# Designing a minibinder for ribosomal protein uS10

The target is the bacterial small ribosomal subunit protein uS10.

Target sequence: MATKVPKKTKTSSKAKAAEEATAKLRIRVMAYESKILDLSVKQIIDTALRYDAKIQGPIPLPTEIKKYTVNRAAFVYKNAREQFEMRIHKRLIDILNPSAKVIEALTNMSLPSGVNIDVKMI

Starting binder sequence: DEDEDEDSASEAFRMFKLMLALKMKLYANNNGMSPSELESLLAELKRAGSPEEAIKWFASKFGDGYDVAEAFRKIRNYIAAEDEDEDD

The predicted pose of the binder on its target:
């Protein structure tokens, strides 16, 4: 008497398409010192990877250079000028489909001095 | 277990509040806001009972309500698609 038809032939369609709605957390990090910037970027990436987040980046953005010329000598010699440079180093990090745990971890993260960080949900 | 479509809306709102808290902490770090002021703002955010309340509150404090409304829509759509398809 073998009437076993335990049909468990359903269904793996539960995880089918959860990707039409995506969210991306875009993090822009800026600093005047590249070493501090790179430390901050590493800290952000390490934190996100701990929670298995998918990351795009870090993408180095062009360093913004601001030059200031001081006309200390009001004379005709151009070689008497002094120039000062300020360099703003920038990185971009995208965290794809961030989980609540990733966002919470980033909020609890210790932030280094001298770094400006912006986030935007895209 | 059970399907939790009602909990999907709650989860999206919770994630949205976490994202707003992150924006506020970063704003405080960038602008030197005092820890007590940040703590007060976080407590006010915690009291918001709906996404519309939270968006309105954030716009009144920071003037960026449009951008955060878009962020909430993205989070809501993401969470809903992960658990179960919505009417979209």
């Amino acid at each position: 008497m073998a009437t076993k038809v335990p049909k468990k032939t359903k269904t793996s369609s539960k995880a089918k398409a959860a990707e039409e709605a995506t969210a991306k957390l875009r993090i822009r990090v800026m600093a005047y010192e590249s070493k501090i910037l790179d430390l901050s970027v590493k800290q952000i990436i390490d934190t996100a990877l701990r929670y298995d987040a998918k990351i795009q980046g870090p993408i180095p953005l062009p360093t913004e250079i601001k030059k200031y010329t001081v006309n200390r000598a009001a004379f005709v010699y151009k070689n008497a000028r002094e120039q000062f440079e300020m360099r703003i180093h920038k990185r971009l990090i995208d965290i794809l489909n961030p989980s609540a745990k990733v966002i919470e971890a980033l909020t609890n993260m210790s932030l280094p001095s001298g770094v400006n960080i912006d986030v935007k949900m895209i | 277990d059970e399907d939790e479509d009602e909990d999907s809306a709650s989860e999206a709102f919770r994630m949205f509040k976490l994202m707003l808290a992150l924006k506020m902490k970063l704003y405080a770090n960038n602008n030197g806001m005092s820890p007590s002021e940040l703590e007060s703002l976080l407590a006010e955010l915690k009291r918001a009972g709906s996404p519309e309340e939270a968006i309105k509150w954030f716009a009144s404090k920071f003037g960026d309500g449009y951008d955060v409304a878009e962020a909430f829509r993205k989070i809501r759509n993401y969470i809903a698609a992960e658990d179960e398809d919505e009417d979209d």

All structures here are computed, and every verdict on binding is a prediction from the modeled interface, not a measurement.

## Step 1

Problem: The binder's L22, in helix 1, sits against target I103, L106, T107 and V119, while its I75, in helix 4, touches target M121. What follows from L22→A with I75→E?

Solution: A large predicted loss. The variant cannot be placed reliably on the target. Shrinking one hydrophobic side chain and charging another probably weakens nonpolar packing, though their effects cannot be separated.

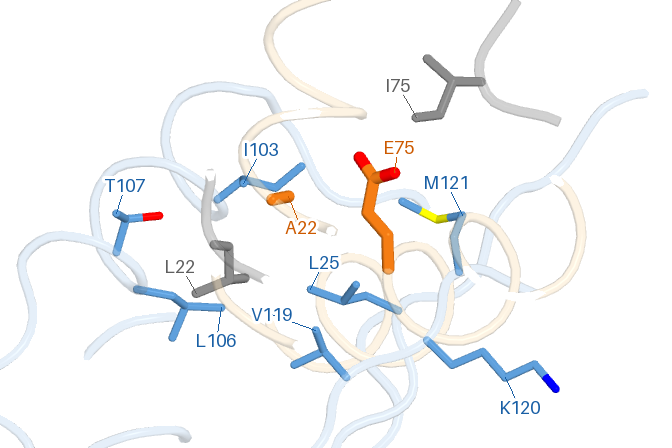
L22→A and I75→E overlaid on the earlier pose near target I103, V119 and M121, with old side chains gray, new ones orange and target residues blue. Dashes in these pictures mark polar contacts in a single prediction; only those that persist from model to model count as bonds in the text.

## Step 2

Problem: Binder A71, in helix 4, also touches target M121. How does A71→L fare alongside L22→H?

Solution: Predicted affinity decreases sharply, and no dependable binding arrangement emerges. A polar histidine ring may suit leucine's greasy surroundings badly, and the larger residue at 71 may crowd the target methionine.

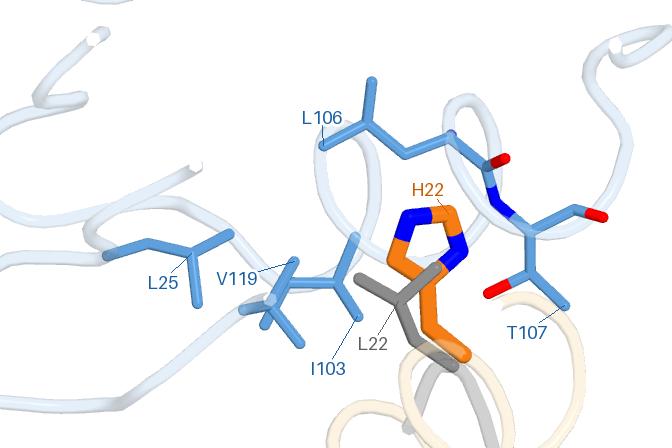
L22→H overlaid on the earlier pose, among target I103, L106, T107 and V119.

## Step 3

Problem: At the binder's contacts with the target's I103 patch and M121, what do L22→Y and I75→Q do?

Solution: They are predicted to destabilize the complex greatly, leaving its geometry uncertain. Tyrosine may be too bulky and glutamine too polar for these sites. The starting binder remains the working design.

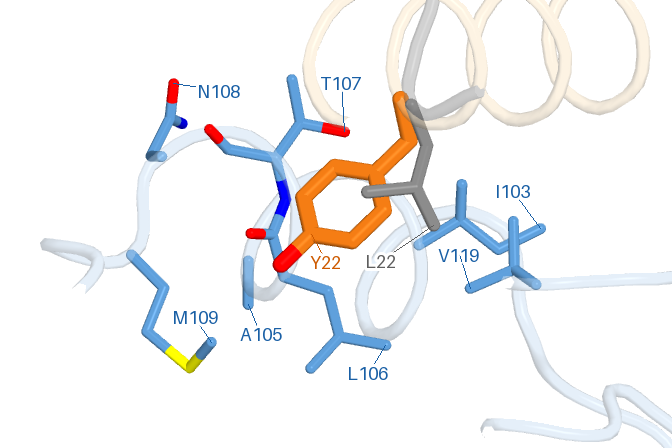
L22→Y overlaid on the earlier pose, near target I103, L106 and T107.

## Step 4

Problem: Binder M15, in helix 1, touches target S99, A100 and I103. Binder Y78, in helix 4, meets target A21, A23 and N97. What happens with M15→L and Y78→L?

Solution: This is a better predicted binder and becomes the working design. L15 keeps target A100 and I103, L78 lies against target T22, A23 and N97, and binder R14 gains a salt bridge to target E104. The leucines may fit more snugly, helping that charge pair form, but neither is tested alone.

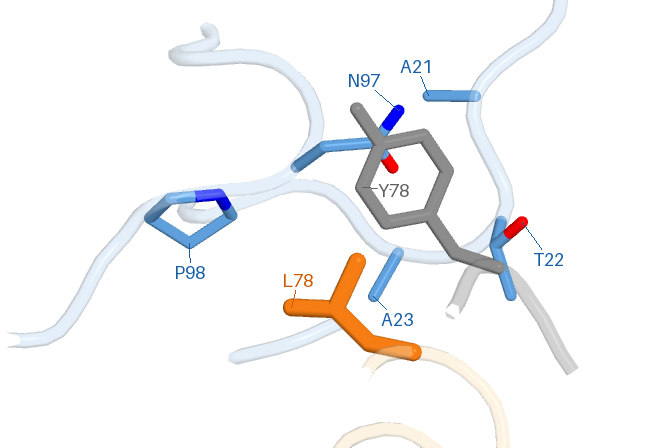
Y78→L beside target T22, A23 and N97.

## Step 5

Problem: Binder N29, in helix 1, touches target L111 and hydrogen-bonds to the backbone of target V115. Binder L78 rests by target T22, A23 and N97. What about N29→L with L78→F?

Solution: Predicted affinity decreases. L29 still touches target L111, but its side chain cannot hydrogen-bond, and the link to V115 disappears. F78 adds target A21, which apparently does not compensate and may not help at all.

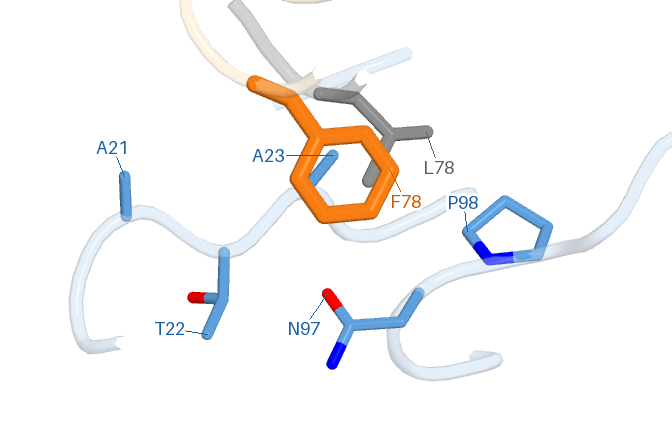
L78→F near target A21, T22, A23 and N97.

## Step 6

Problem: Binder K25, in helix 1, lies against target T107 and hydrogen-bonds to its backbone. What if K25→A accompanies L78→F at the target's T22 loop?

Solution: The pair brings a large predicted loss, with no trustworthy placement on the target. Alanine lacks lysine's reach and its amino group. Since L78→F did less harm with a different partner, suspicion falls on K25→A.

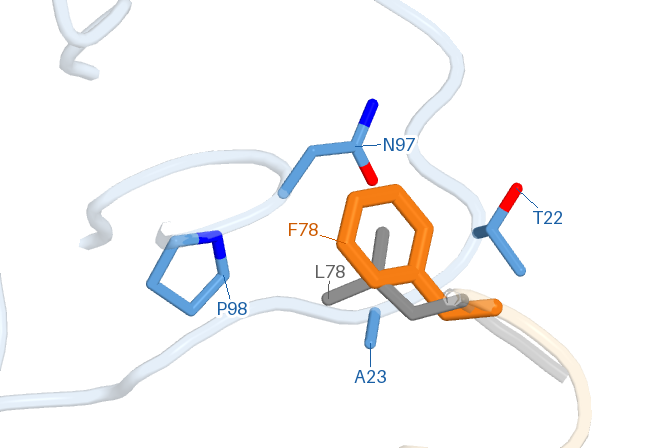
L78→F overlaid on the earlier pose, near target T22, A23 and N97.

## Step 7

Problem: Binder L26, in helix 1, touches target strand residues I117 and V119. Binder D85, in helix 4, makes no lasting contact. How do L26→F and D85→A compare with the working design?

Solution: They give a predicted gain, and both are carried forward. F26 keeps leucine's partners and reaches target L111, although binder K74 loses a contact with target M121. The ring plausibly covers more hydrophobic surface. A85 stays clear of the target, so any contribution from it is probably indirect.

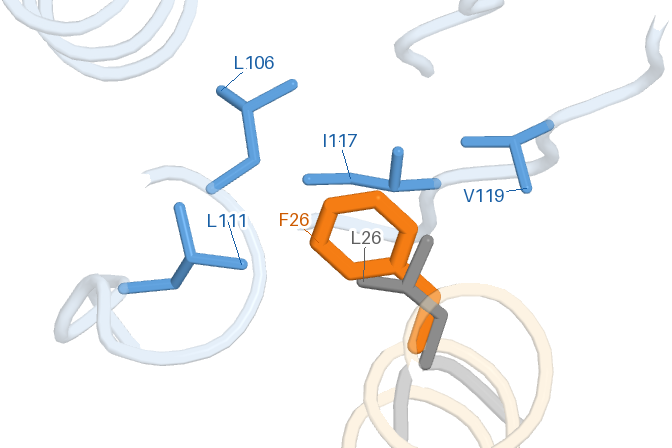
L26→F among target L106, L111, I117 and V119.

## Step 8

Problem: Binder L22 still meets target I103, L106, T107 and V119, while binder E84 has no regular partner. What comes of L22→F with E84→L?

Solution: The variant is a much poorer predicted binder. F22 loses target I103, and L84 stays out of contact. Binder K23 trades packing against target V119 for a salt bridge to D118, and binder A71 leaves target M121. Binder Y66 newly touches target K120 and hydrogen-bonds to M121's backbone. The ring likely disturbs a close fit more than these additions can repay.

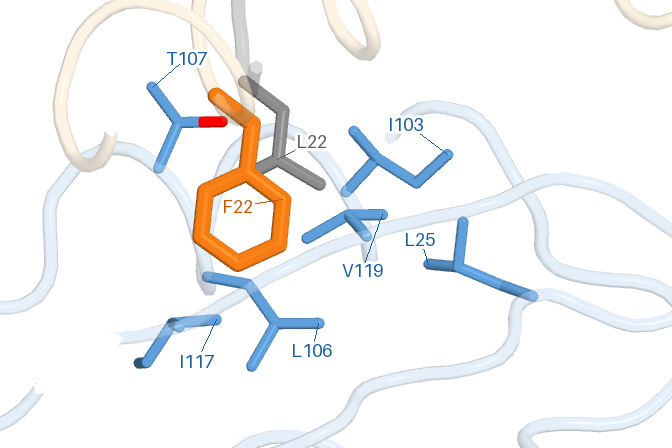
L22→F among target I103, L106, T107 and V119.

## Step 9

Problem: Binder F26 covers target L111, I117 and V119, and binder D67, in helix 4, grazes target K120. What is the effect of F26→R with D67→G?

Solution: Predicted affinity falls steeply, and the model settles on no convincing complex. Arginine brings a charge to a hydrophobic patch, and glycine tends to loosen helices. Either could be responsible.

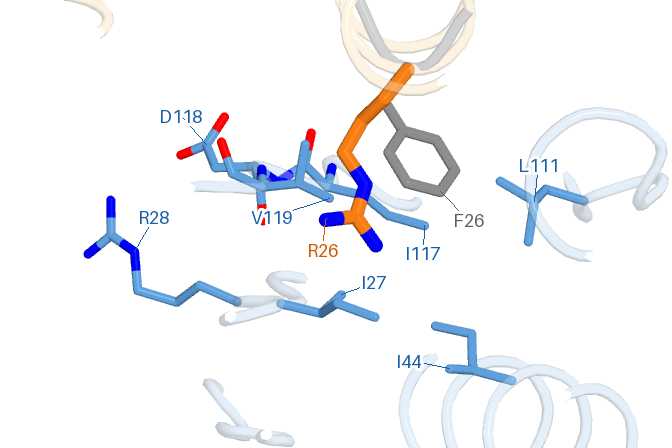
F26→R overlaid on the earlier pose, near target L111, I117 and V119.

## Step 10

Problem: Binder M19, in helix 1, only brushes target L25, I103 and M121. What happens when M19→I joins L22→V in the neighboring hydrophobic patch?

Solution: The result is a predicted loss. I19 settles against target I103 and M121, but V22 no longer reaches target T107 or V119, and binder L15 loses target I103. Valine is probably too short to span the target's helix and strand as leucine does.

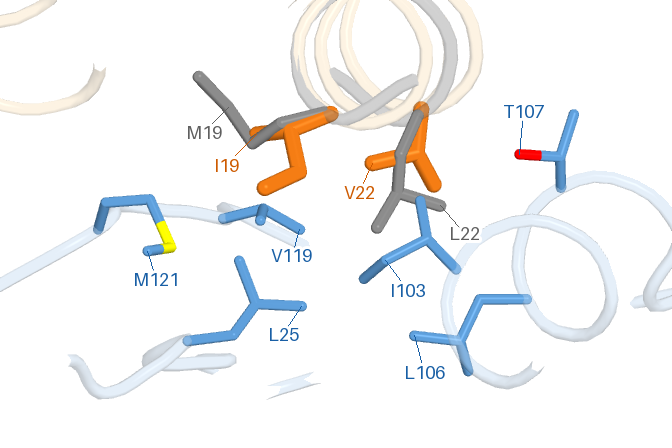
L22→V and M19→I near target I103, L106, V119 and M121.

## Step 11

Problem: Binder K25 hydrogen-bonds to the backbones of target T107 and M109, beside F26 on the target's L111, I117 and V119. How do K25→A and F26→V fare?

Solution: They are predicted to destabilize the complex. A25 loses those hydrogen bonds and only skims target T107, while V26 loses target L111. Elsewhere, binder M19 gains target M121, binder L22 gains target L25, and binder K23 forms a salt bridge to target D118. These additions apparently cannot replace what the longer side chains supplied.

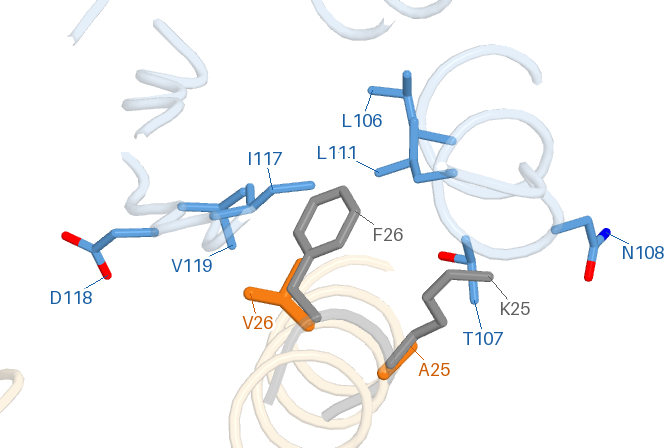
F26→V and K25→A near target T107, L111, I117 and V119.

## Step 12

Problem: Binder M19 lies just within reach of target L25, I103 and M121, as D67 does of target K120. What do M19→Y and D67→E bring?

Solution: Predicted affinity increases, making this the working design. Y19 rests against target L25, K120 and M121 and hydrogen-bonds to M121's backbone. E67 now lies against target K120. Tyrosine's ring and hydroxyl seem to suit a site offering both nonpolar surface and exposed backbone, though the longer acidic side chain may share the credit.

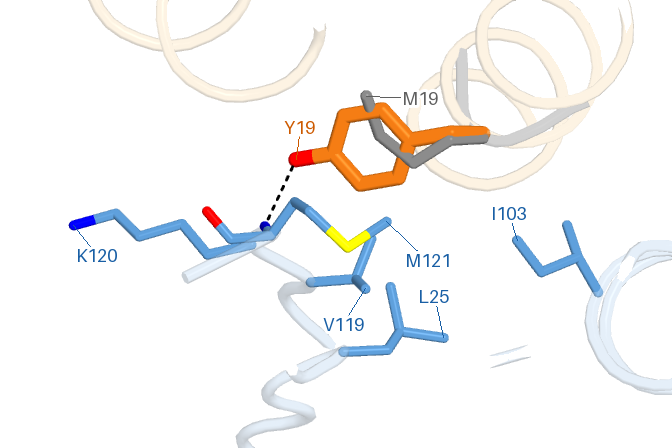
M19→Y beside target L25, K120 and M121.

## Step 13

Problem: In helix 1, binder K23 touches target V119 and hydrogen-bonds to its backbone. Binder N30 touches target N116 and bonds to I117's backbone. What follows from K23→G with N30→Q?

Solution: This is a poorer predicted binder. G23 hardly reaches target V119, and Q30 retains only target N116. Both hydrogen bonds vanish, as does binder N29's bond to target V115, although binder E67 gains a salt bridge to target K120. Bonding along this strand probably requires side chains of the right length.

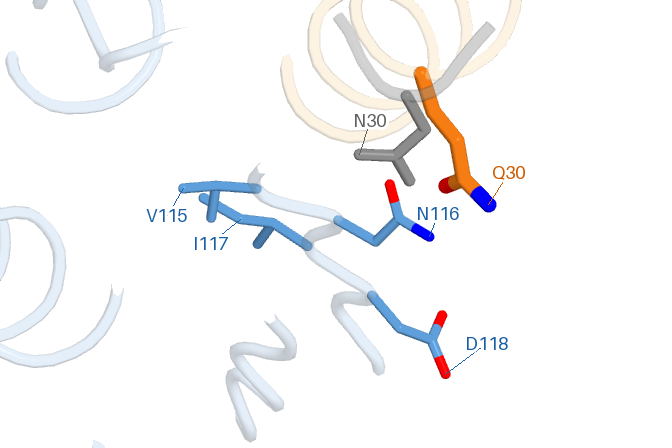
N30→Q beside target V115, N116 and I117.

## Step 14

Problem: Binder L18, in helix 1, covers target A100, I103 and E104, and binder A71 touches target M121. What about L18→A with A71→R?

Solution: A large predicted loss follows. A18 keeps only target I103. R71 maintains the contact with target M121 and adds a hydrogen bond to its backbone, while binder L78 exchanges target N97 for A21. Uncovering the target helix is a likely cost, though bulk at 71 may also hurt.

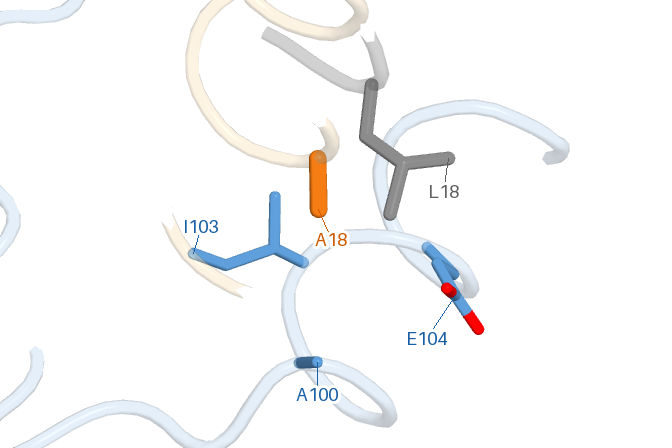
L18→A facing target A100, I103 and E104.

## Step 15

Problem: Binder N77 and A81, in helix 4, each lightly touch target T22. What is the effect of N77→T with A81→H?

Solution: Predicted affinity is essentially unchanged, and the working design stays. Both new residues contact target T22 more closely, and H81 hydrogen-bonds to it. At this exposed edge, such contacts may be worth little more than the water they displace.

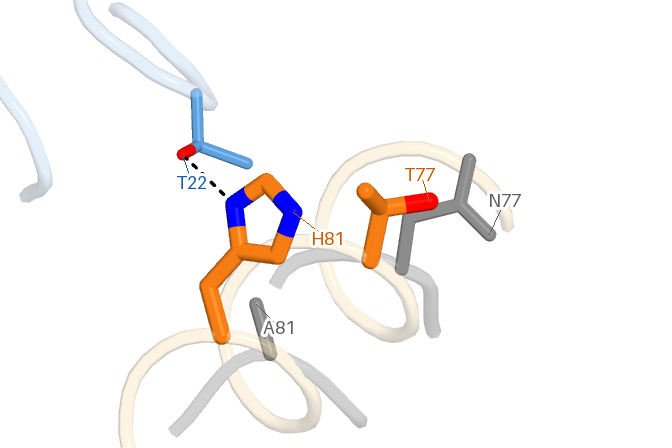
A81→H and N77→T around target T22.

## Step 16

Problem: Binder K25 touches target T107 and L111 and bonds to the backbones of T107 and M109. Binder K74, in helix 4, touches target I122. How do K25→A and K74→I fare?

Solution: They are predicted to destabilize the complex severely. A25 touches only target T107, without hydrogen bonds, and I74 moves to target M121. The binder shifts: its Y19 gains target V119, but its A71 and I75 lose target M121 and its L78 loses target T22. Every variant with K25→A suffers a predicted loss, suggesting that this lysine is an anchor.

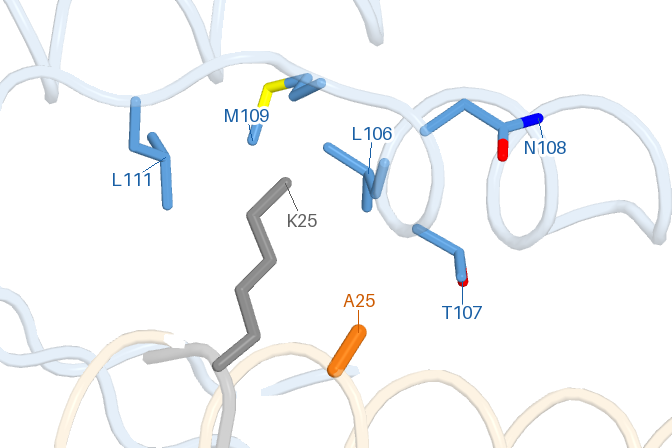
K25→A near target T107, M109 and L111.

## What uS10 wants from a binder

The best design comes from step 12 and carries M15→L, M19→Y, L26→F, D67→E, Y78→L and D85→A. It is a much better predicted binder than the start, with a confidently modeled interface.

Final binder sequence: DEDEDEDSASEAFRLFKLYLALKMKFYANNNGMSPSELESLLAELKRAGSPEEAIKWFASKFGDGYEVAEAFRKIRNLIAAEDEAEDD

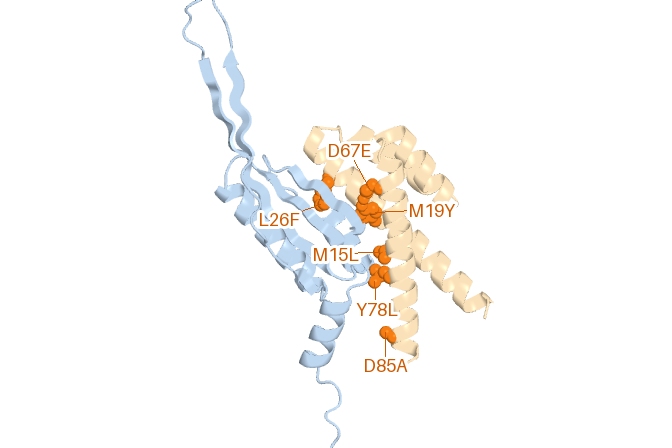
The final complex, with the target pale blue, the binder pale orange and side chains that differ from the start as orange spheres.

The predictions favor a fitted hydrophobic face on binder helix 1. L15 and L18 cover the target helix around A100 and I103, L22 spans from that helix to target V119, and F26 covers target L111, I117 and V119. Tyrosine at 19 combines packing with a hydrogen bond to the backbone of target M121.

Around that face, they favor keeping binder K23, K25, N29 and N30, which bond to the target backbone, and R14, which pairs with target E104. On helix 4, they favor E67 by target K120, a small A71 and hydrophobic I75 by target M121, K74 by target I122, and leucine at 78.

The predictions argue against replacing binder L22 with the smaller, polar or aromatic residues tried, shrinking L18, charging or shrinking F26, and giving up backbone hydrogen bonds. Extra contacts around target T22 bring no clear predicted benefit. Because the changes came in pairs, these preferences remain inferences, firmest at binder positions 22 and 25, where several variants agree.